Client: My target is phosphopantetheine adenylyltransferase from Streptococcus, an enzyme of coenzyme A biosynthesis.

Its sequence: MTLTRGLYAGSFDPLTKGHLDIIERAADLVNTLYVGLFVNSQKQGLFTMEERIQILQESLRDLPNVRIILAEDQLLADVARELEVDVLFRGLRNPEDFAYEANMDYFNRQLTGGLETLYLMAQPSLAPINSSRIRELIHFKGDISDYVPIPVLGIVLKKYENE

My starting minibinder, 91 residues long: GVTEKDFRLLFLAVMAVLFEDRFEEDEGYTEQLLGAEPMDIVLEMAEILKERFSEEEIEEILRKFLEATPEDRREAAELYREVMAEVRRRR

A model of the two together, with the target as the first chain:
Amino acid sequence: MTLTRGLYAGSFDPLTKGHLDIIERAADLVNTLYVGLFVNSQKQGLFTMEERIQILQESLRDLPNVRIILAEDQLLADVARELEVDVLFRGLRNPEDFAYEANMDYFNRQLTGGLETLYLMAQPSLAPINSSRIRELIHFKGDISDYVPIPVLGIVLKKYENE
Amino acid sequence: GVTEKDFRLLFLAVMAVLFEDRFEEDEGYTEQLLGAEPMDIVLEMAEILKERFSEEEIEEILRKFLEATPEDRREAAELYREVMAEVRRRR
């Protein structure tokens, strides 16, 4: 079986260096990697849909086999089927992530119609990074420069000025 | 009766209690898999489980899901009905 098309899904509110590391490594394992921006139109994120798309476009521009997909109010299984993806990617940061994912694997397969998931271990330096902690730092106008790509930092500095 | 979908909702509620912070981080992904309405039900079930059971009891419930004997399935079905009835009462 050849791994032709992969999907890495997220809300990316915001994109982090942890996400970017996984995207870059997943892109090396498939012919095409779809990066799916999943948006629930009934929930307001910290970053607008337009901001998240811009961040993804700027952060991923040097990865020629990456395609950004916007999925507004769509289920992952439906998007994966439409794109005919062969594999899903998820990151693992620590042993508790593994315990969580091992228990969840039973249902992830059923809900995605039997798609395999490849789990990539986060680099140790990036393992503490997650979007919810980043949003918390932004709320208190903290320094996020070590945790996010430059396009994210640029938008956040503007938000700090306008508050 | 209790369907496989129903068991999945109960299982996810157990996961939400036992892996609280990790599940909260992953809530967006789980919503992408299930949709918003089932996810709301899972979170309500999790709150009820947390109110009614100790962490040790919930760990035992998870272990029984993984073992999945016919007796475990009957116990899970009874638990699902009880918890879901309470969800309906709160709505």
């Amino acid at each position: 079986m050849t791994l032709t098309r992969g999907l890495y899904a997220g809300s990316f509110d915001p994109l982090t260096k942890g996400h970017l590391d996984i995207i870059e490594r997943a892109a090396d394992l498939v012919n095409t990697l779809y990066v799916g921006l999943f948006v629930n139109s009934q929930k307001q994120g910290l970053f607008t849909m337009e901001e998240r798309i811009q961040i993804l476009q700027e952060s991923l521009r040097d990865l020629p086999n990456v395609r950004i997909i916007l999925a507004e109010d769509q289920l992952l299984a439906d998007v994966a089927r439409e794109l005919e993806v062969d594999v899903l990617f998820r990151g693992l940061r620590n042993p508790e992530d593994f315990a969580y994912e091992a228990n969840m694997d039973y249902f992830n397969r059923q809900l995605t119609g039997g798609l395999e998931t490849l789990y990539l271990m986060a680099q140790p330096s990036l393992a503490p990074i997650n979007s919810s902690r980043i949003r918390e730092l932004i709320h208190f106008k903290g320094d996020i420069s070590d945790y996010v790509p430059i396009p994210v930092l640029g938008i956040v500095l503007k938000k700090y000025e306008n508050e | 009766g209790v369907t496989e979908k129903d068991f999945r909702l109960l299982f996810l509620a157990v996961m939400a209690v036992l892996f609280e912070d990790r599940f909260e981080e992953d809530e967006g992904y789980t919503e992408q898999l299930l949709g918003a309405e089932p996810m709301d039900i899972v979170l309500e079930m999790a709150e009820i489980l947390k109110e009614r059971f100790s962490e040790e009891e919930i760990e035992e419930i998870l272990r029984k899901f993984l073992e999945a004997t016919p007796e475990d399935r009957r116990e899970a079905a009874e638990l699902y009905r009880e918890v879901m009835a309470e969800v309906r009462r709160r709505r």

Where does it sit?

Consultant: Mainly against the target helix carrying Y100, N103, M104, F107 and L111, with charged R90, R93 and D97 nearby. The binder's first two helices and their connecting loop supply most contacts. Every binding verdict here, like every structure, comes from computation rather than measurement.

Client: What does E25R, in binder helix 2, do as a first step?

Consultant: Predicted binding is far weaker. E25 forms a salt bridge with target R93 and a hydrogen bond with N130. Arginine reverses the charge, probably repelling R93, and the binder can no longer be placed reliably.

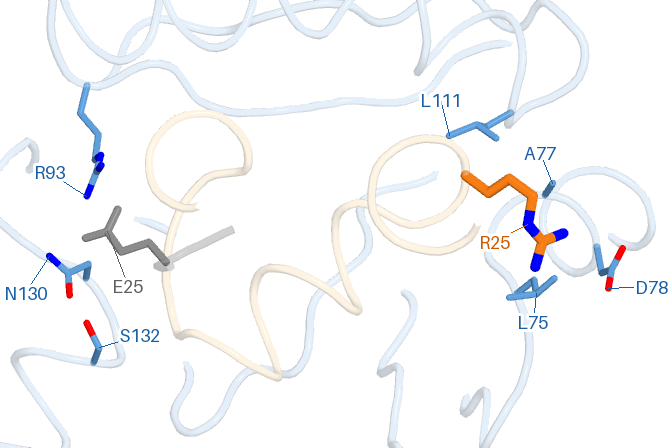
E25R overlaid on the earlier pose, with the old side chain gray, the new one orange, and target residues including R93 and N130 blue. The close-ups each come from a single predicted structure, whose polar contacts are dashed; a bond that most other predictions lack is treated as absent in the text.

Client: And an uncharged residue there, E25S?

Consultant: That is also strongly disfavored by the calculation, with no dependable binding geometry. Serine adds no positive charge, so losing the glutamate's interactions may explain both results.

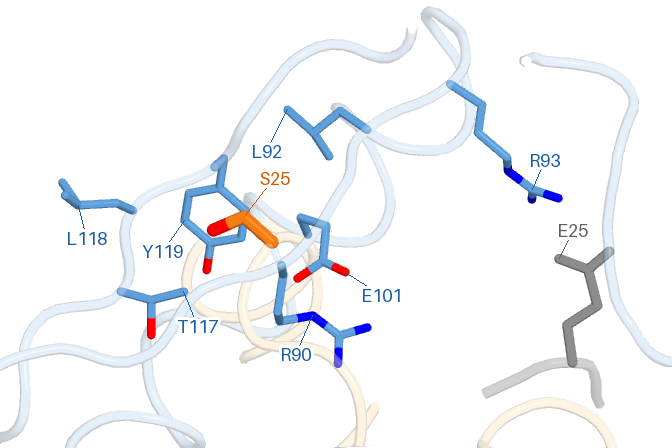
E25S on the earlier pose, with target R90, R93 and E101.

Client: What about F11T in helix 1?

Consultant: Predicted binding is essentially unchanged. F11 lies against target N103, M104 and F107, while threonine reaches only F107. Binder M15 gains contact with F107, perhaps compensating, and binder L62 loses N103. The start remains the working design.

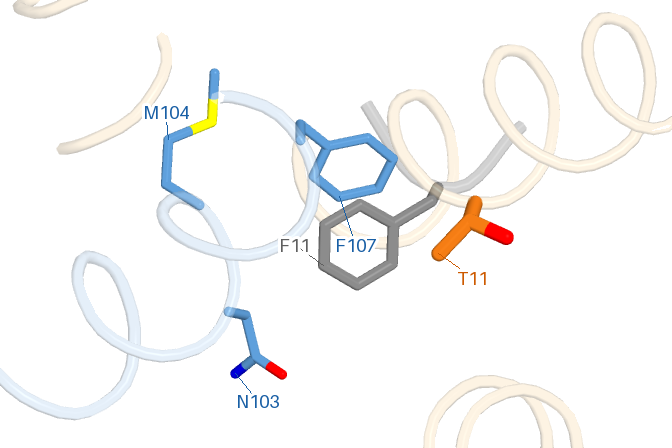
F11T beside target N103, M104 and F107.

Client: How does F19D fare, in the connecting loop?

Consultant: The modelled interaction gets much weaker. F19 covers target A99 and Y100, where burying a charged aspartate would probably be costly. The variant's own contacts are uncertain.

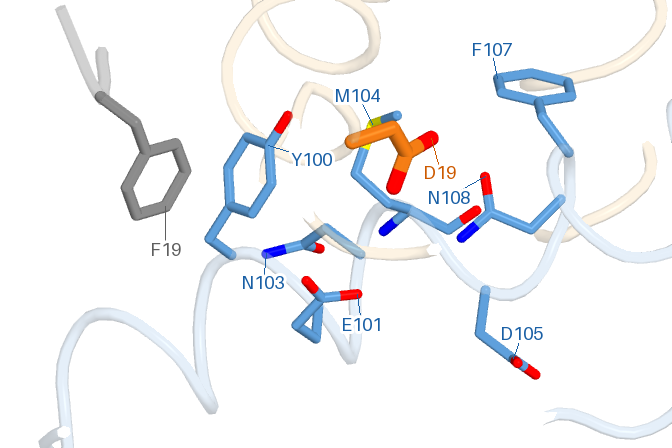
F19D superimposed on the earlier pose, with target Y100, N103 and M104.

Client: And R22V in helix 2?

Consultant: It is predicted to be highly deleterious. Despite lying near positive target R90 and R93, R22 forms salt bridges with D97 and E101 and leans on Y100. Valine lacks both charge and reach, which may be why no convincing complex emerges.

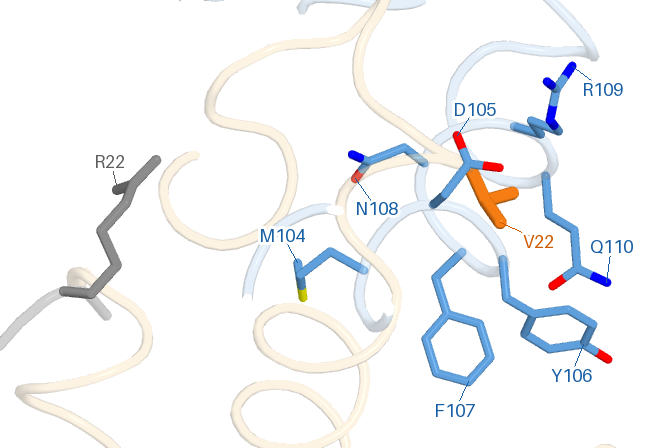
R22V on the earlier pose, with target M104, F107 and N108.

Client: Suppose E4A and M15D come together in helix 1.

Consultant: Predicted binding is sharply reduced, and the binder's placement becomes uncertain. E4 has no lasting target contact, whereas M15 nestles among target Y100, N103 and M104. A charge there is the likelier cause, though this step doesn't separate the changes.

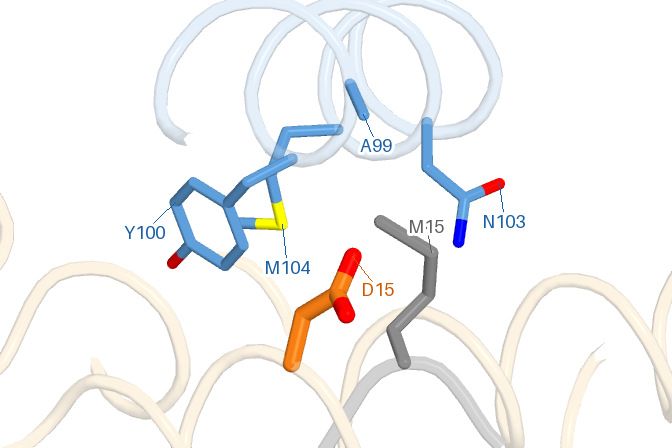
M15D among target A99, Y100, N103 and M104.

Client: What happens with D26W in helix 2?

Consultant: The calculation heavily disfavors it and finds no trustworthy arrangement. D26 pairs with target R90 and hydrogen-bonds to Y100. Tryptophan gives up the salt bridge and may be too bulky.

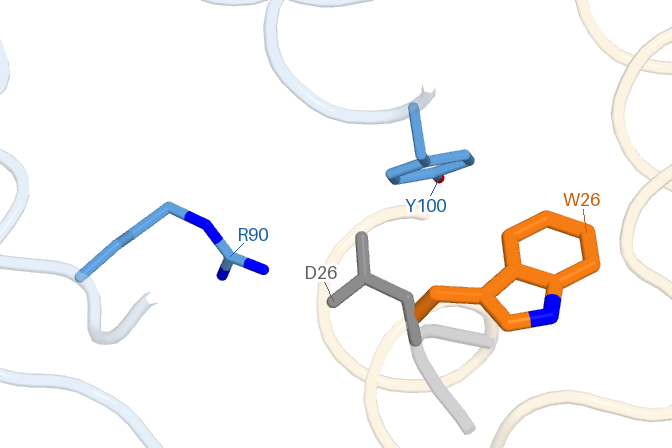
D26W beside target R90 and Y100.

Client: Back in helix 1, what about M15F?

Consultant: Predicted binding is much weaker, with no reliable docking. Phenylalanine is still hydrophobic, so shape may matter: flexible methionine can probably fit among target Y100, N103 and M104 where a rigid ring cannot.

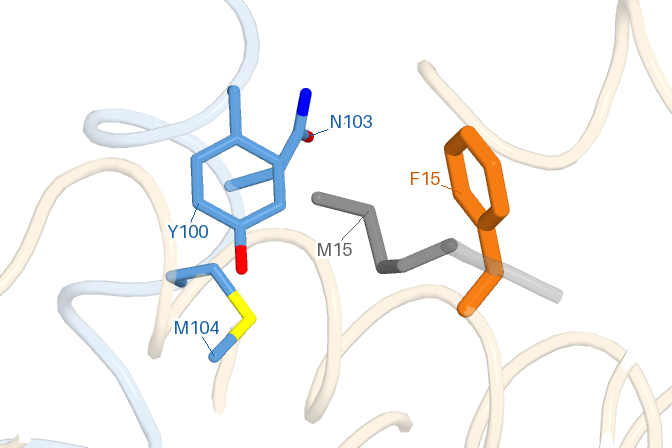
M15F overlaid on the earlier pose, with target Y100, N103 and M104.

Client: And F19L in the loop?

Consultant: This change is predicted to be strongly deleterious and leaves the pose unresolved. Since neither leucine nor aspartate substitutes for F19, target A99 and Y100 seem to need its broad aromatic face.

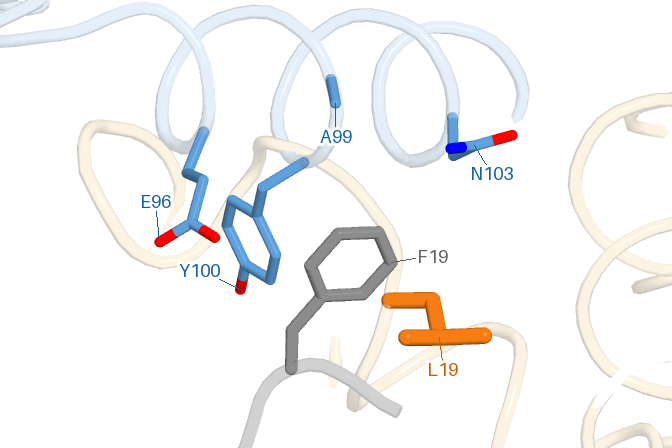
F19L on the earlier pose, near target E96, A99 and Y100.

Client: What does L34P do in helix 2?

Consultant: The modelled interaction gets far weaker, without a credible pose. L34 only grazes target L75 and L111, so lost contacts explain little. Proline may instead distort the helix.

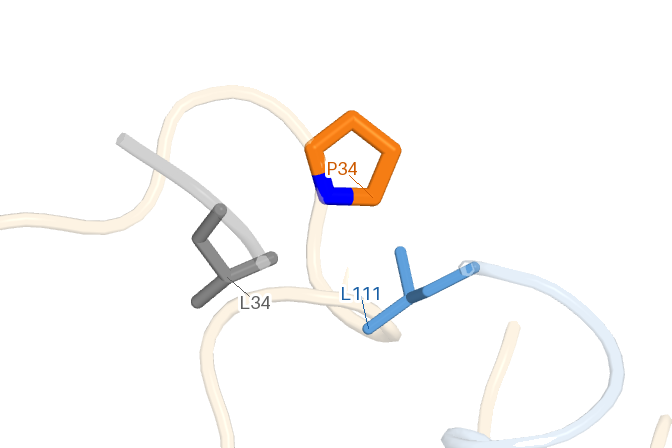
L34P laid onto the earlier pose, near target L111.

Client: How about R8F in helix 1 with L33Y in helix 2?

Consultant: Together they are predicted to be neutral. F8 rests on target F107 and L111, as R8 does. Y33 keeps the leucine's contacts with target L76 and L111 and adds N108 and T112. The wider footprint brings no clear gain, so neither change is kept.

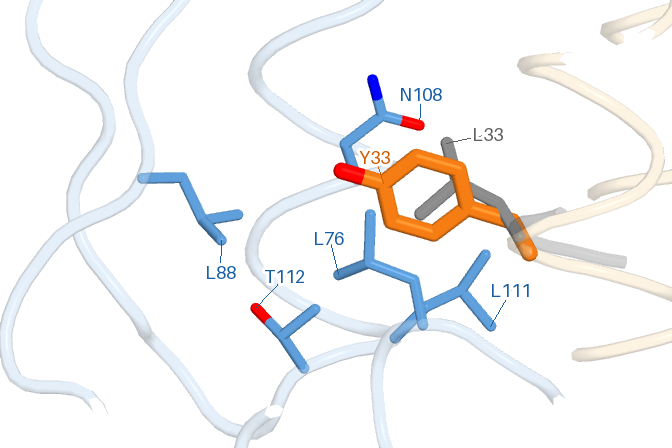
L33Y among target L76, N108, L111 and T112.

Client: And L62T, in helix 4?

Consultant: Predicted binding is greatly reduced, and the complex is poorly defined. L62 touches target N103, but F11T loses that contact without penalty. Threonine, smaller and less suited to helices, may disturb the binder's own packing.

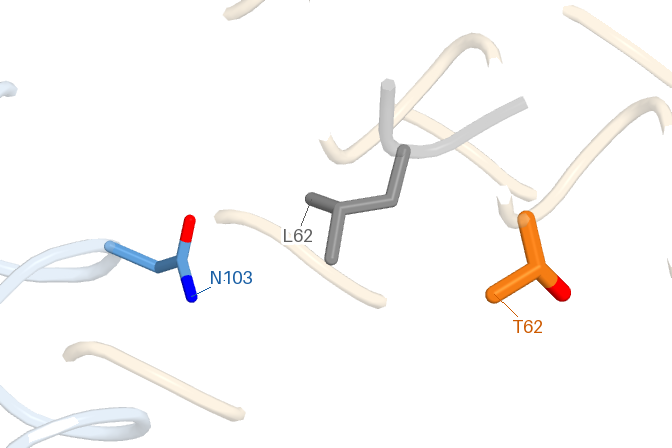
L62T on the earlier pose, beside target N103.

Client: What about F65L in the same helix?

Consultant: Predicted binding is stronger, and this becomes the working design. Neither side chain makes steady contact with the target. Elsewhere, binder L33 gains target N108 and binder L62 loses N103, so the effect looks indirect, perhaps a shift in how the helices settle.

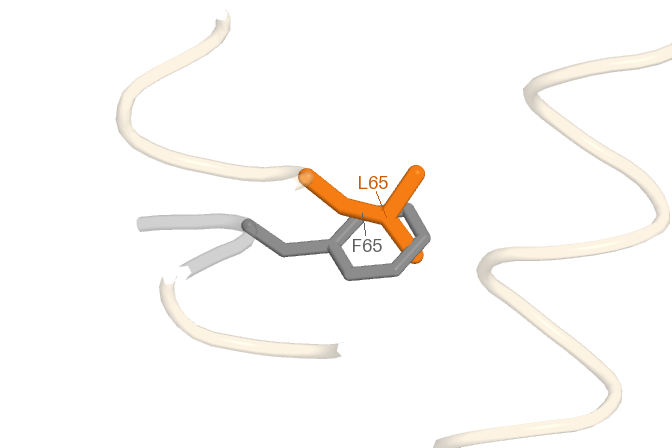
F65L, with no target residue close enough to draw.

Client: On that background, what does L12Y do in helix 1?

Consultant: The modelled interaction gets stronger, so the change is kept. L12 contacts target M104 and F107. Tyrosine retains both, reaches L111, and hydrogen-bonds to N108, including its backbone. A ring tipped with a hydroxyl seems to suit this hydrophobic patch with a polar partner in it.

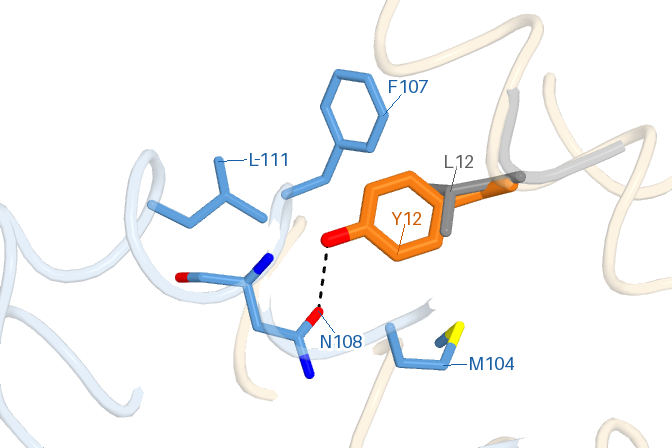
L12Y among target M104, F107, N108 and L111.

Client: Next, Q32S in helix 2 with D40G in helix 3?

Consultant: The pair is favored by the calculation, and both join the working design. Like glutamine, S32 touches target F38 and forms a backbone-to-backbone hydrogen bond with L76. Binder position 40 has no steady target contact either way. Binder Y29 and E31 gain packing against target A9 and N40, respectively, suggesting a closer fit, but neither change can be credited alone.

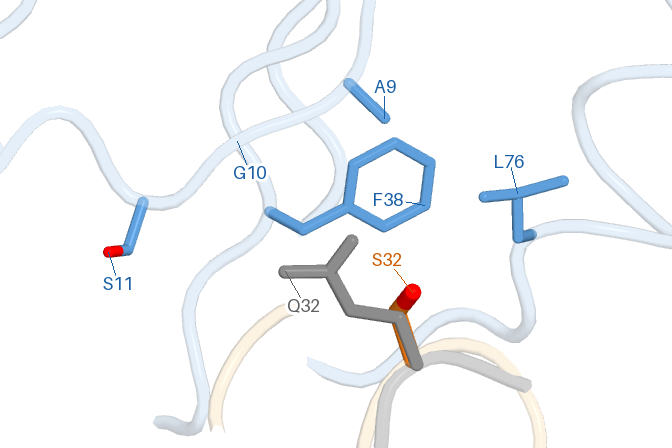
Q32S near target A9, F38 and L76.

Client: What about E4H in helix 1?

Consultant: Predicted binding is about the same, so E4 stays. It merely brushes target Q110, and histidine makes no lasting contact. Binder R8 also loses its packing against Q110, apparently at little cost.

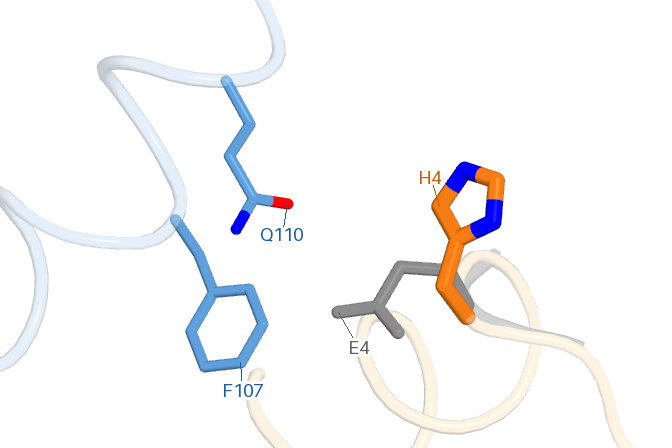
E4H near target F107 and Q110.

Client: And D26Y in helix 2 with L65D in helix 4?

Consultant: Predicted binding is reduced, and neither is kept. Y26 still lies against target Y100 and hydrogen-bonds to R93 and D97, but loses the R90 salt bridge and the Y100 hydrogen bond. Binder R22 also loses its bridge to target E101. D65 gives up a glancing contact with target F107 and may unsettle the binder's packing. Either change could be responsible.

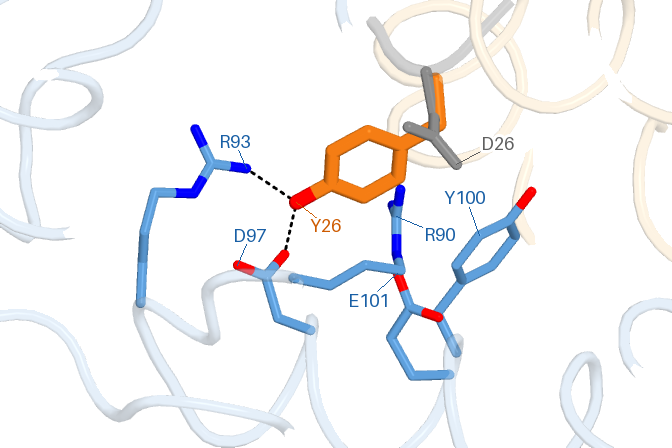
D26Y among target R90, R93, D97, Y100 and E101.

Client: What does Y29F do in helix 2?

Consultant: It is predicted to be neutral. Both rings sit against target A9, L76 and R90, so the hydroxyl appears dispensable. The working design keeps Y29.

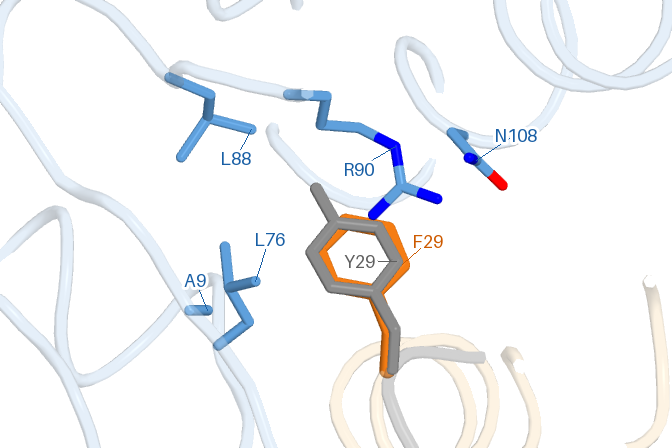
Y29F beside target A9, L76 and R90.

Client: Which design is best overall?

Consultant: The one carrying F65L, L12Y, Q32S and D40G. Its predicted binding is far stronger than the start's, and its interface is modelled with confidence.

Its sequence: GVTEKDFRLLFYAVMAVLFEDRFEEDEGYTESLLGAEPMGIVLEMAEILKERFSEEEIEEILRKLLEATPEDRREAAELYREVMAEVRRRR

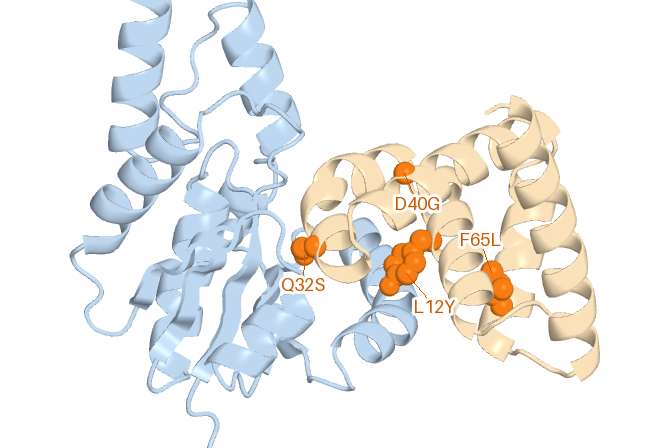
The whole final complex, with the target pale blue, the binder pale orange, and side chains that differ from the start as orange spheres.

Client: So what does this target want from a binder?

Consultant: The predictions favor a closely fitted hydrophobic patch around target Y100, with flexible methionine at binder position 15 and phenylalanine at 19. Beside it they favor complementary charges: binder R22 for target D97 and E101, E25 for target R93, and D26 for target R90. Tyrosine at 12 adds both packing and hydrogen bonds to target N108.

They also favor leucine at 65, and S32 with G40 as a pair. Binder positions 4, 11 and 29 tolerate the single replacements tried, as do 8 and 33 together.

They argue against removing those salt bridges, putting aspartate or a differently shaped hydrophobic residue at 15 or 19, introducing proline at 34, or replacing L62 with threonine. Even positions with little target contact can matter greatly to predicted binding.